Scientist: The target is an ACT domain-containing protein from Dyadobacter: MENQPAGPSRISIYASDVNNVLSRILHTFGKSRFDVHYIQIFKTEDPELKLIIVEASFPKEMMTLIISRIEKIIEVHRAFAHLEEEQETKAL

The starting binder is a nanobody: EVQLVESGGGLVQPGRSLTLSCAASGFTSPILFAGWYRQAPGKQRELVAAILRTAKAYADSVKGRFTISRDNAKNSIYLQMNSLRPEDTALYYCAANERGGPVAYWGQGTQVTVSS

The predicted pose of the binder on its target:
Amino acid sequence: MENQPAGPSRISIYASDVNNVLSRILHTFGKSRFDVHYIQIFKTEDPELKLIIVEASFPKEMMTLIISRIEKIIEVHRAFAHLEEEQETKAL
Amino acid sequence: EVQLVESGGGLVQPGRSLTLSCAASGFTSPILFAGWYRQAPGKQRELVAAILRTAKAYADSVKGRFTISRDNAKNSIYLQMNSLRPEDTALYYCAANERGGPVAYWGQGTQVTVSS
């Protein structure tokens, strides 16, 4: 019943080097058979820091593990997920 | 419980300015990341501006016209939008993440419409 990942999740990653970080992320997602939908890369005003946005489908229970693995990449300063808080959005 | 509430949207003429505000509540740690995203009809939600500590990033389409800022004392995030164009028309969302947390939260959005 829970074999399918939840809907897409967006992850923001602040990193000093894009190429190594992307290689590690794609390898991790490929090993886990998670679908990557798109990746965007943005320069910041700090030339030593880039913002990488990854949208991918993976089980929501894996979120903390995925973020923790990304933050262990030496070039990564910070990573976090963007999830809609649907169960906590009560004022419609 | 974490809540982000955007305000300041509206209908404006091209060339005018708006300031969007995002009031954050319910965080147990200081806000580390803040960002503004937008979604136009039929398009994917895209990054407009983001700030991590002091490092700011802007989408190329808004660079030089938009400025993100943060007031930690008020737990508020702002987007100053100058020289607005019709293509800036979108639903604008605030996003924020606290230090130590793995999740950024979304607000419900505020509509900006730029039309003659």

Where do they meet?

Colleague: Mostly along the target's strands, which present Tyr14, Phe42, Arg78, Phe80 and His82 to the nanobody's CDR loops and framework. Numbering is sequential along each chain, without an antibody scheme. Every structure and effect on binding here comes from computation, not experiment. Each variant is compared with the working design, the best so far.

Scientist: With valine in place of the binder's Ala50 and glycine in place of Pro102, is affinity gained or lost?

Colleague: Predicted affinity is lost. Ala50 in CDR2 grazes target Tyr14 and Leu51, and Pro102 in CDR3 shares a backbone hydrogen bond with target Ala81. The variant has no reliable pose, so contacts cannot explain the loss.

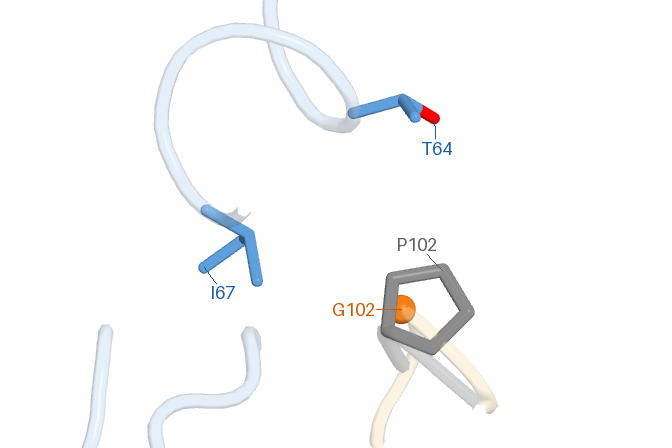
Glycine in place of Pro102, overlaid on the earlier pose near target Thr64 and Ile67, with old residue gray, new orange and target blue. Here and below, any dashes link polar atoms that lie close in one sampled model; the text counts only contacts that most of the models share.

Scientist: Does valine in place of Ala50, with methionine in place of Leu52, sacrifice binding strength?

Colleague: Yes, modelled strength drops. Leu52 in CDR2 rests against target Tyr14, but the variant's placement is uncertain. Both losing designs contain Val50, though neither isolates it.

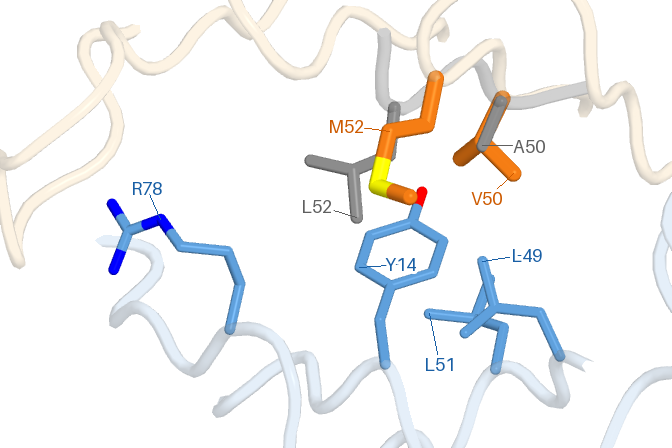
Methionine in place of Leu52 and valine in place of Ala50, with target Tyr14, Leu49, Leu51 and Arg78.

Scientist: Does phenylalanine in place of Val103 make a poorer binder?

Colleague: No, a better one is predicted, and it becomes the working design. In CDR3, valine only skims target Phe80, Ala81 and Leu83. The ring packs against target Met63, Ala81 and Leu83, probably burying more hydrophobic surface.

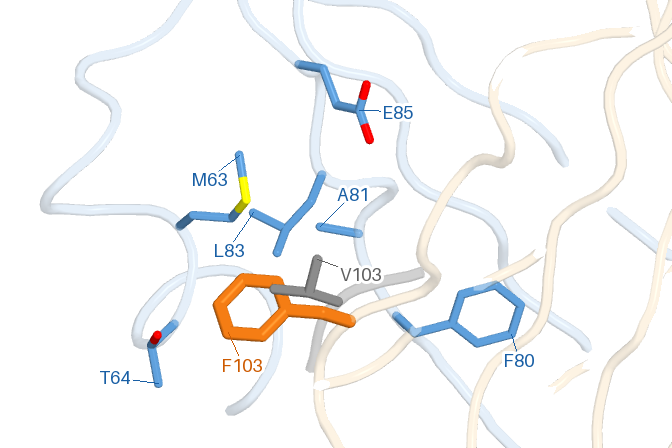
Phenylalanine in place of Val103, with target Met63, Ala81 and Leu83.

Scientist: Tell me whether phenylalanine in place of Leu52, with leucine in place of Pro102, gains or loses affinity.

Colleague: It gains greatly in predicted affinity, and both mutations are kept. Phe52 retains contact with target Tyr14 and Arg78 and adds Leu49. Leu102 preserves the backbone bond to target Ala81 while reaching Thr64 and Ile67 on the target's helix. Either addition could contribute.

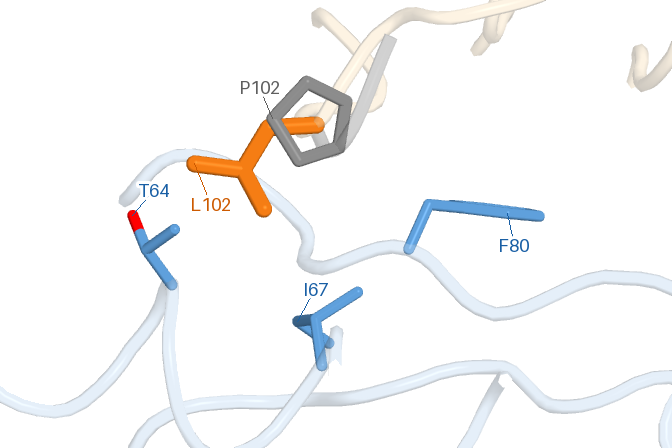
Leucine in place of Pro102, with target Thr64, Ile67 and Phe80.

Scientist: Does tyrosine in place of Ala50 sacrifice strength?

Colleague: Yes, computed strength falls sharply, and no dependable pose emerges. Both larger residues tried here appear in losing designs, so space beside target Tyr14 and Leu51 may be tight.

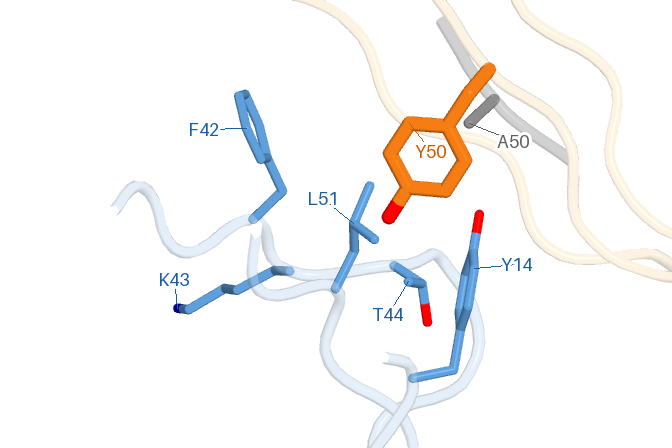
Tyrosine in place of Ala50, with target Tyr14, Phe42 and Leu51.

Scientist: Is the design with tryptophan in place of Phe33 a poorer binder?

Colleague: Yes, it is predicted to be poorer. Phe33 in CDR1 lies against target Tyr14 and Phe80. Tryptophan keeps both, hydrogen-bonds to that tyrosine and reaches target His82, so the contacts leave the loss unexplained.

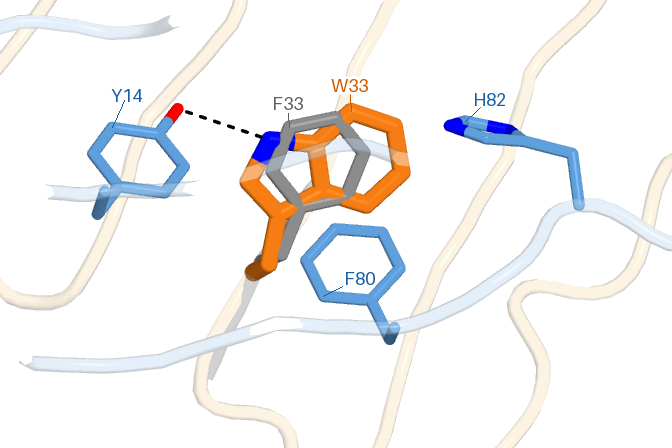
Tryptophan in place of Phe33, with target Tyr14, Phe80 and His82.

Scientist: Does affinity rise or fall with valine in place of Ala59 and aspartate in place of Glu98?

Colleague: Predicted affinity falls. Val59 in CDR2 meets target Phe42 more fully, and Asp98 in CDR3 keeps a backbone bond to target Arg78, while binder Arg99 adds another. However, binder Asn97 loses target Arg78 and Phe80, and binder Arg45 loses its salt bridge to target Glu85, which may outweigh the gains.

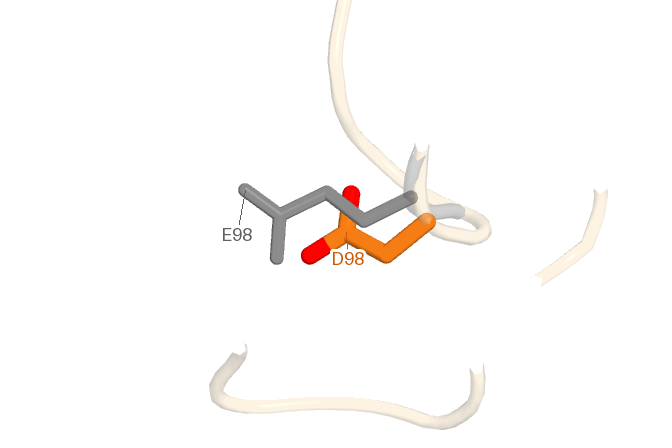
Aspartate in place of Glu98, with no target residue near enough to show.

Scientist: Is strength sacrificed with tryptophan in place of Phe103 and serine in place of Tyr105?

Colleague: Yes, modelled strength declines. Tryptophan keeps phenylalanine's partners and adds target His82, but serine hardly reaches target Leu83, where Tyr105 of CDR3 rests. That lost packing is a possible cause, though the effects aren't separated.

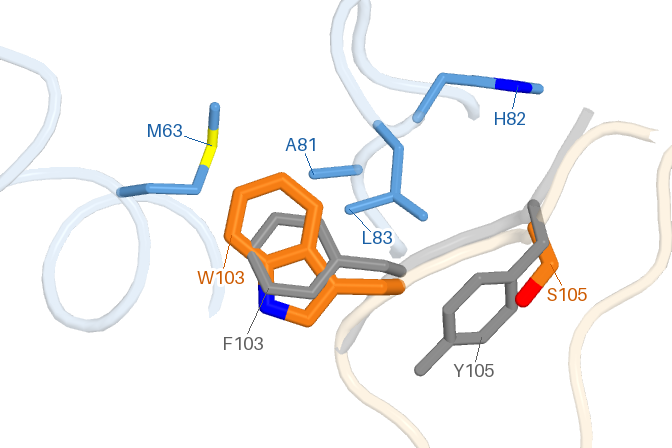
Tryptophan in place of Phe103 and serine in place of Tyr105, with target Met63, Ala81, His82 and Leu83.

Scientist: Do glutamate in place of Asn97 and serine in place of Ala104 make a poorer binder?

Colleague: Yes, far poorer by prediction. In CDR3, Glu97 turns a hydrogen bond with target Arg78 into a salt bridge. Ser104 keeps alanine's backbone bonds and its packing against target Phe80 and His82. No lost contact explains this, but burying more polar groups beside target Phe80 may be costly.

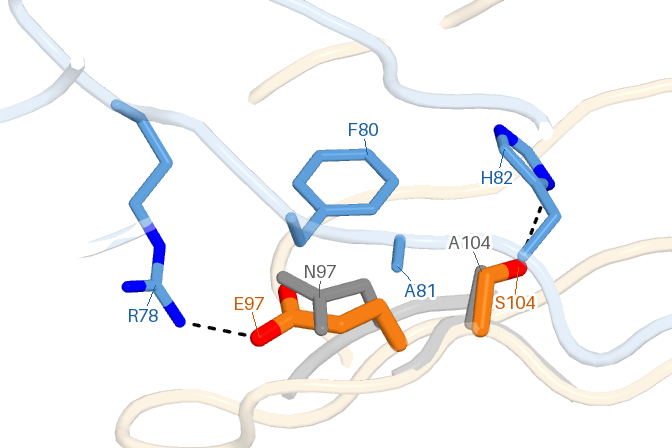
Serine in place of Ala104 and glutamate in place of Asn97, with target Arg78, Phe80, Ala81 and His82.

Scientist: Does asparagine in place of Phe103 gain or lose affinity?

Colleague: It loses a great deal of computed affinity. The small polar side chain keeps target Leu83 but gives up Met63 and Ala81, presumably leaving that hydrophobic patch poorly covered. Binder Arg45's salt bridge also goes.

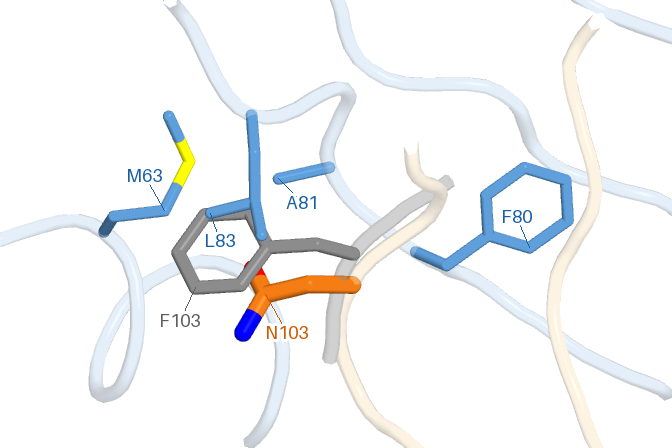
Asparagine in place of Phe103, with target Met63, Ala81 and Leu83.

Scientist: Does leucine in place of Phe103 sacrifice strength?

Colleague: Yes, the predicted loss is large. Of the ring's partners, leucine retains only target Ala81, and binder Arg45's salt bridge disappears. Hydrophobicity alone seems insufficient without the ring's reach and shape.

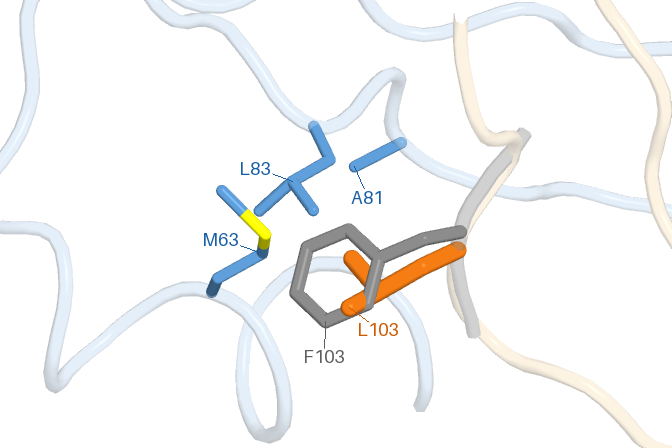
Leucine in place of Phe103, with target Met63, Ala81 and Leu83.

Scientist: Is the binder poorer with leucine in place of Tyr105?

Colleague: Yes, it is expected to be poorer. Leucine still sits against target Leu83, but binder Arg45 and Asn97 lose their bonds to target Glu85 and Arg78, respectively. The effect may be indirect.

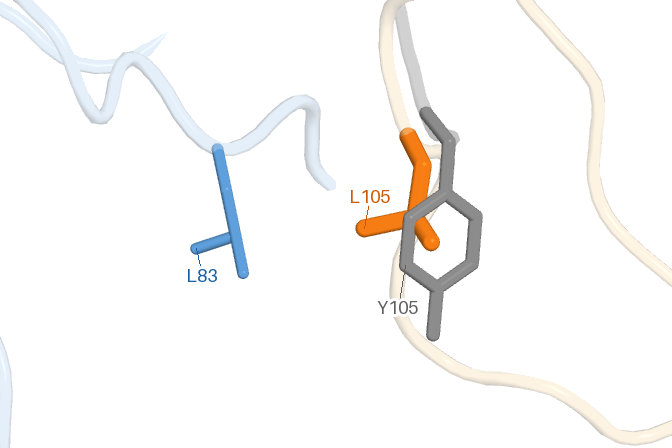
Leucine in place of Tyr105, with target Leu83.

Scientist: Tell me how affinity moves with aspartate in place of Phe52 and tyrosine in place of Lys56.

Colleague: Modelled affinity falls steeply. Tyr56 in CDR2 preserves lysine's packing and backbone bond with target Glu45. Asp52 gains a salt bridge to target Arg78 but loses target Leu49, while binder Glu98 and Gly101 lose backbone bonds to that arginine. Charge pairing may be a poor trade for the ring, although neither mutation is isolated.

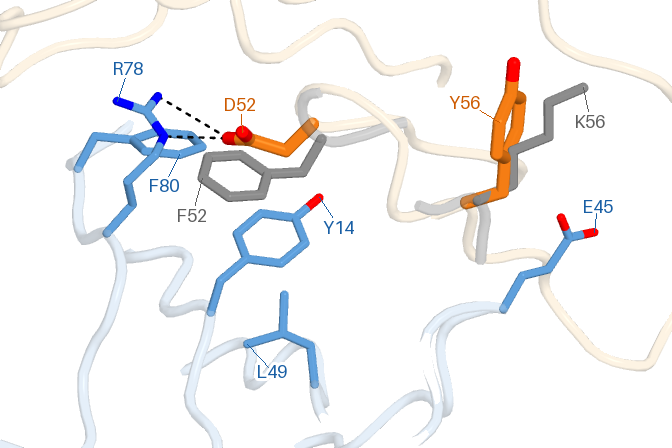
Aspartate in place of Phe52 and tyrosine in place of Lys56, with target Tyr14, Glu45, Leu49 and Arg78.

Scientist: Does glutamate in place of Ile51 cost binding strength?

Colleague: Yes, predicted strength drops. Either residue at this CDR2 position merely brushes target Tyr14. Binder Arg45's salt bridge is lost, but local contacts offer no explanation.

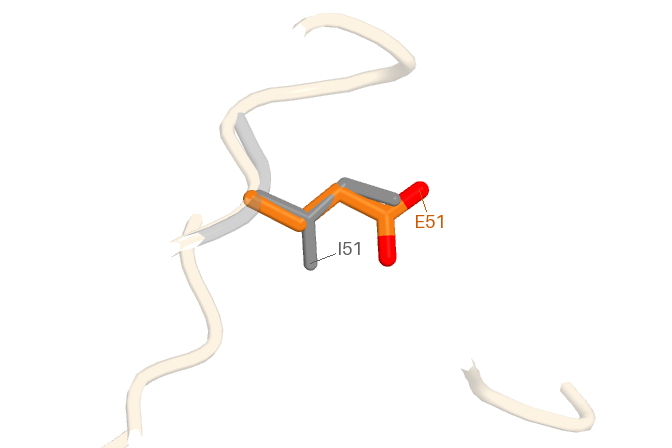
Glutamate in place of Ile51, with no target residue close enough to draw.

Scientist: Does aspartate in place of Tyr58 give a poorer binder?

Colleague: Yes, a much poorer one is predicted. Tyr58 in CDR2 lightly touches target Phe42 and Glu45, and aspartate keeps only the former. That hardly explains so large a loss; perhaps tyrosine supports the nanobody's own structure.

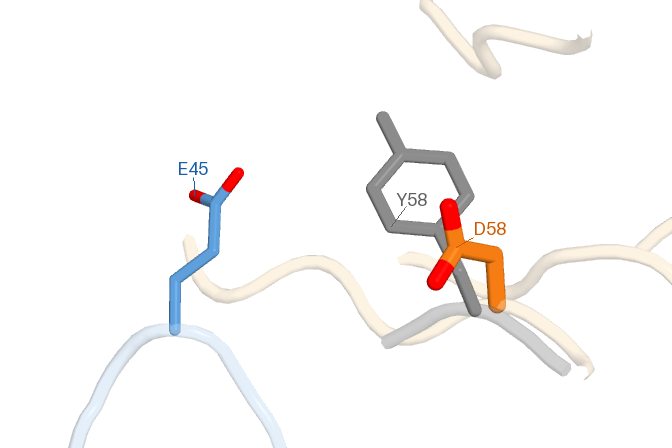
Aspartate in place of Tyr58, with target Glu45.

Scientist: Is affinity gained or lost with valine in place of Phe103?

Colleague: Computed affinity is lost. Returning to valine keeps target Leu83 but forfeits packing against Met63 and Ala81. The contacts don't show why this costs less than leucine does.

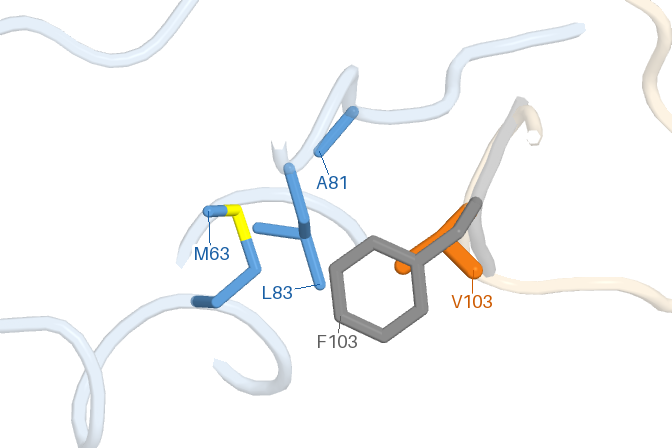
Valine in place of Phe103, with target Met63, Ala81 and Leu83.

Scientist: Does leucine in place of Asn97 sacrifice strength?

Colleague: No, predicted strength improves, and the mutation joins the working design. Leucine stays against target Phe80 but drops the hydrogen bond to target Arg78. That arginine also loses its bond to binder Glu98 and gains packing from binder Leu32. A nonpolar neighbour may suit the target's ring enough to repay the lost bonds.

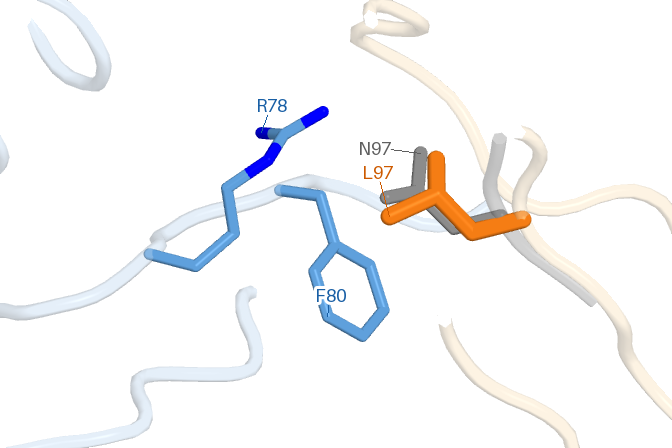
Leucine in place of Asn97, with target Arg78 and Phe80.

Scientist: Is the binder poorer with tyrosine in place of Phe33 and tryptophan in place of Ala59?

Colleague: No, it is modelled as about equivalent, so the working design stands. Tyr33 adds target His82 to phenylalanine's contacts, and Trp59 presses against target Phe42, which alanine only grazes. The mutations could be neutral or cancel out.

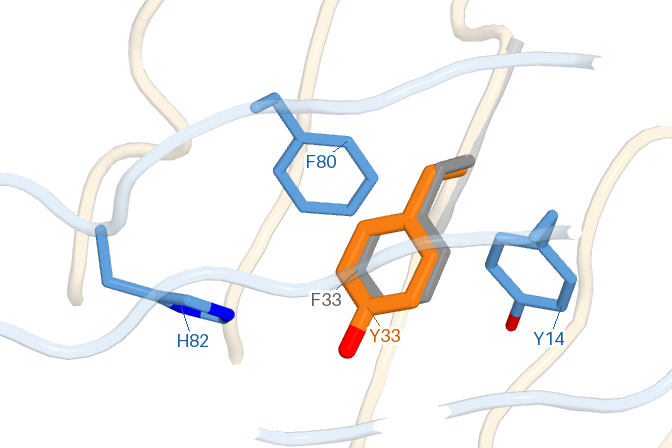
Tyrosine in place of Phe33, with target Tyr14, Phe80 and His82.

Scientist: Does lysine in place of Phe33, with methionine in place of Tyr58, gain or lose affinity?

Colleague: It loses heavily in predicted affinity, with no trustworthy pose. A charge replaces the ring beside target Tyr14 and Phe80, and another ring disappears near target Phe42. Either could be responsible.

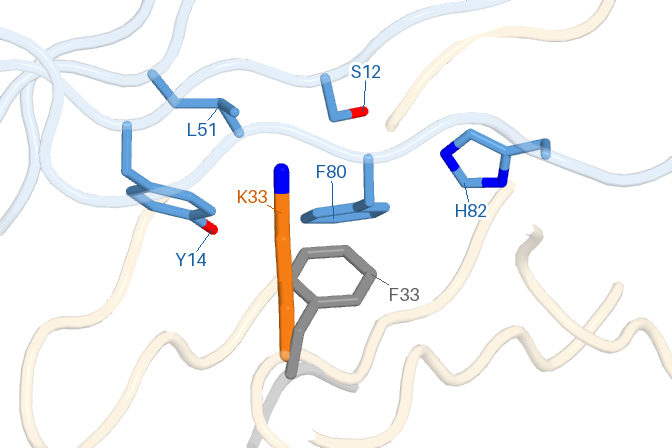
Lysine in place of Phe33, overlaid on the earlier pose near target Tyr14, Phe80 and His82.

Scientist: Which design ranks best overall?

Colleague: The one carrying Phe52, Leu97, Leu102 and Phe103. It has a confidently modelled interface and is predicted to bind far better than the start: EVQLVESGGGLVQPGRSLTLSCAASGFTSPILFAGWYRQAPGKQRELVAAIFRTAKAYADSVKGRFTISRDNAKNSIYLQMNSLRPEDTALYYCAALERGGLFAYWGQGTQVTVSS

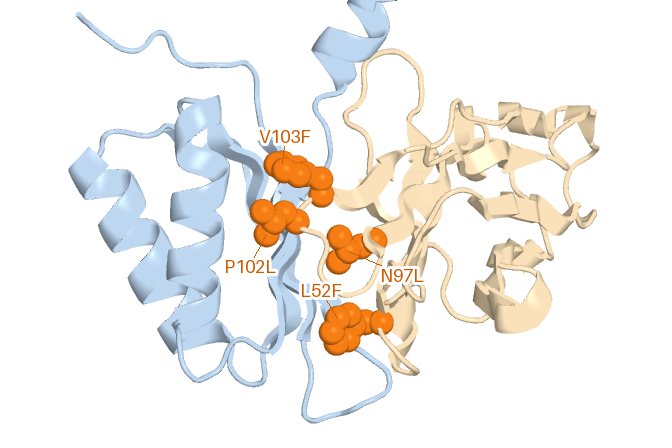
The final complex, with target pale blue, binder pale orange and side chains that differ from the start as orange spheres.

Scientist: What does this target want from a binder?

Colleague: The predictions favor hydrophobic packing around a CDR3 whose backbone bonds to target Ala81 and Leu83. Phenylalanine is the best residue tried at binder position 103, reaching target Met63, and leucine suits 97, beside target Phe80. Binder Phe52 and Leu102 are favored as a pair, reaching target Leu49 and the helix, respectively.

They also favor keeping the binder's small Ala50 and its aromatic Phe33, Tyr58 and Tyr105. They argue against smaller side chains at 103, tryptophan at 33 and acidic residues at 51 or 58. Designs that add a salt bridge to target Arg78 fare badly too, though each carries a second mutation.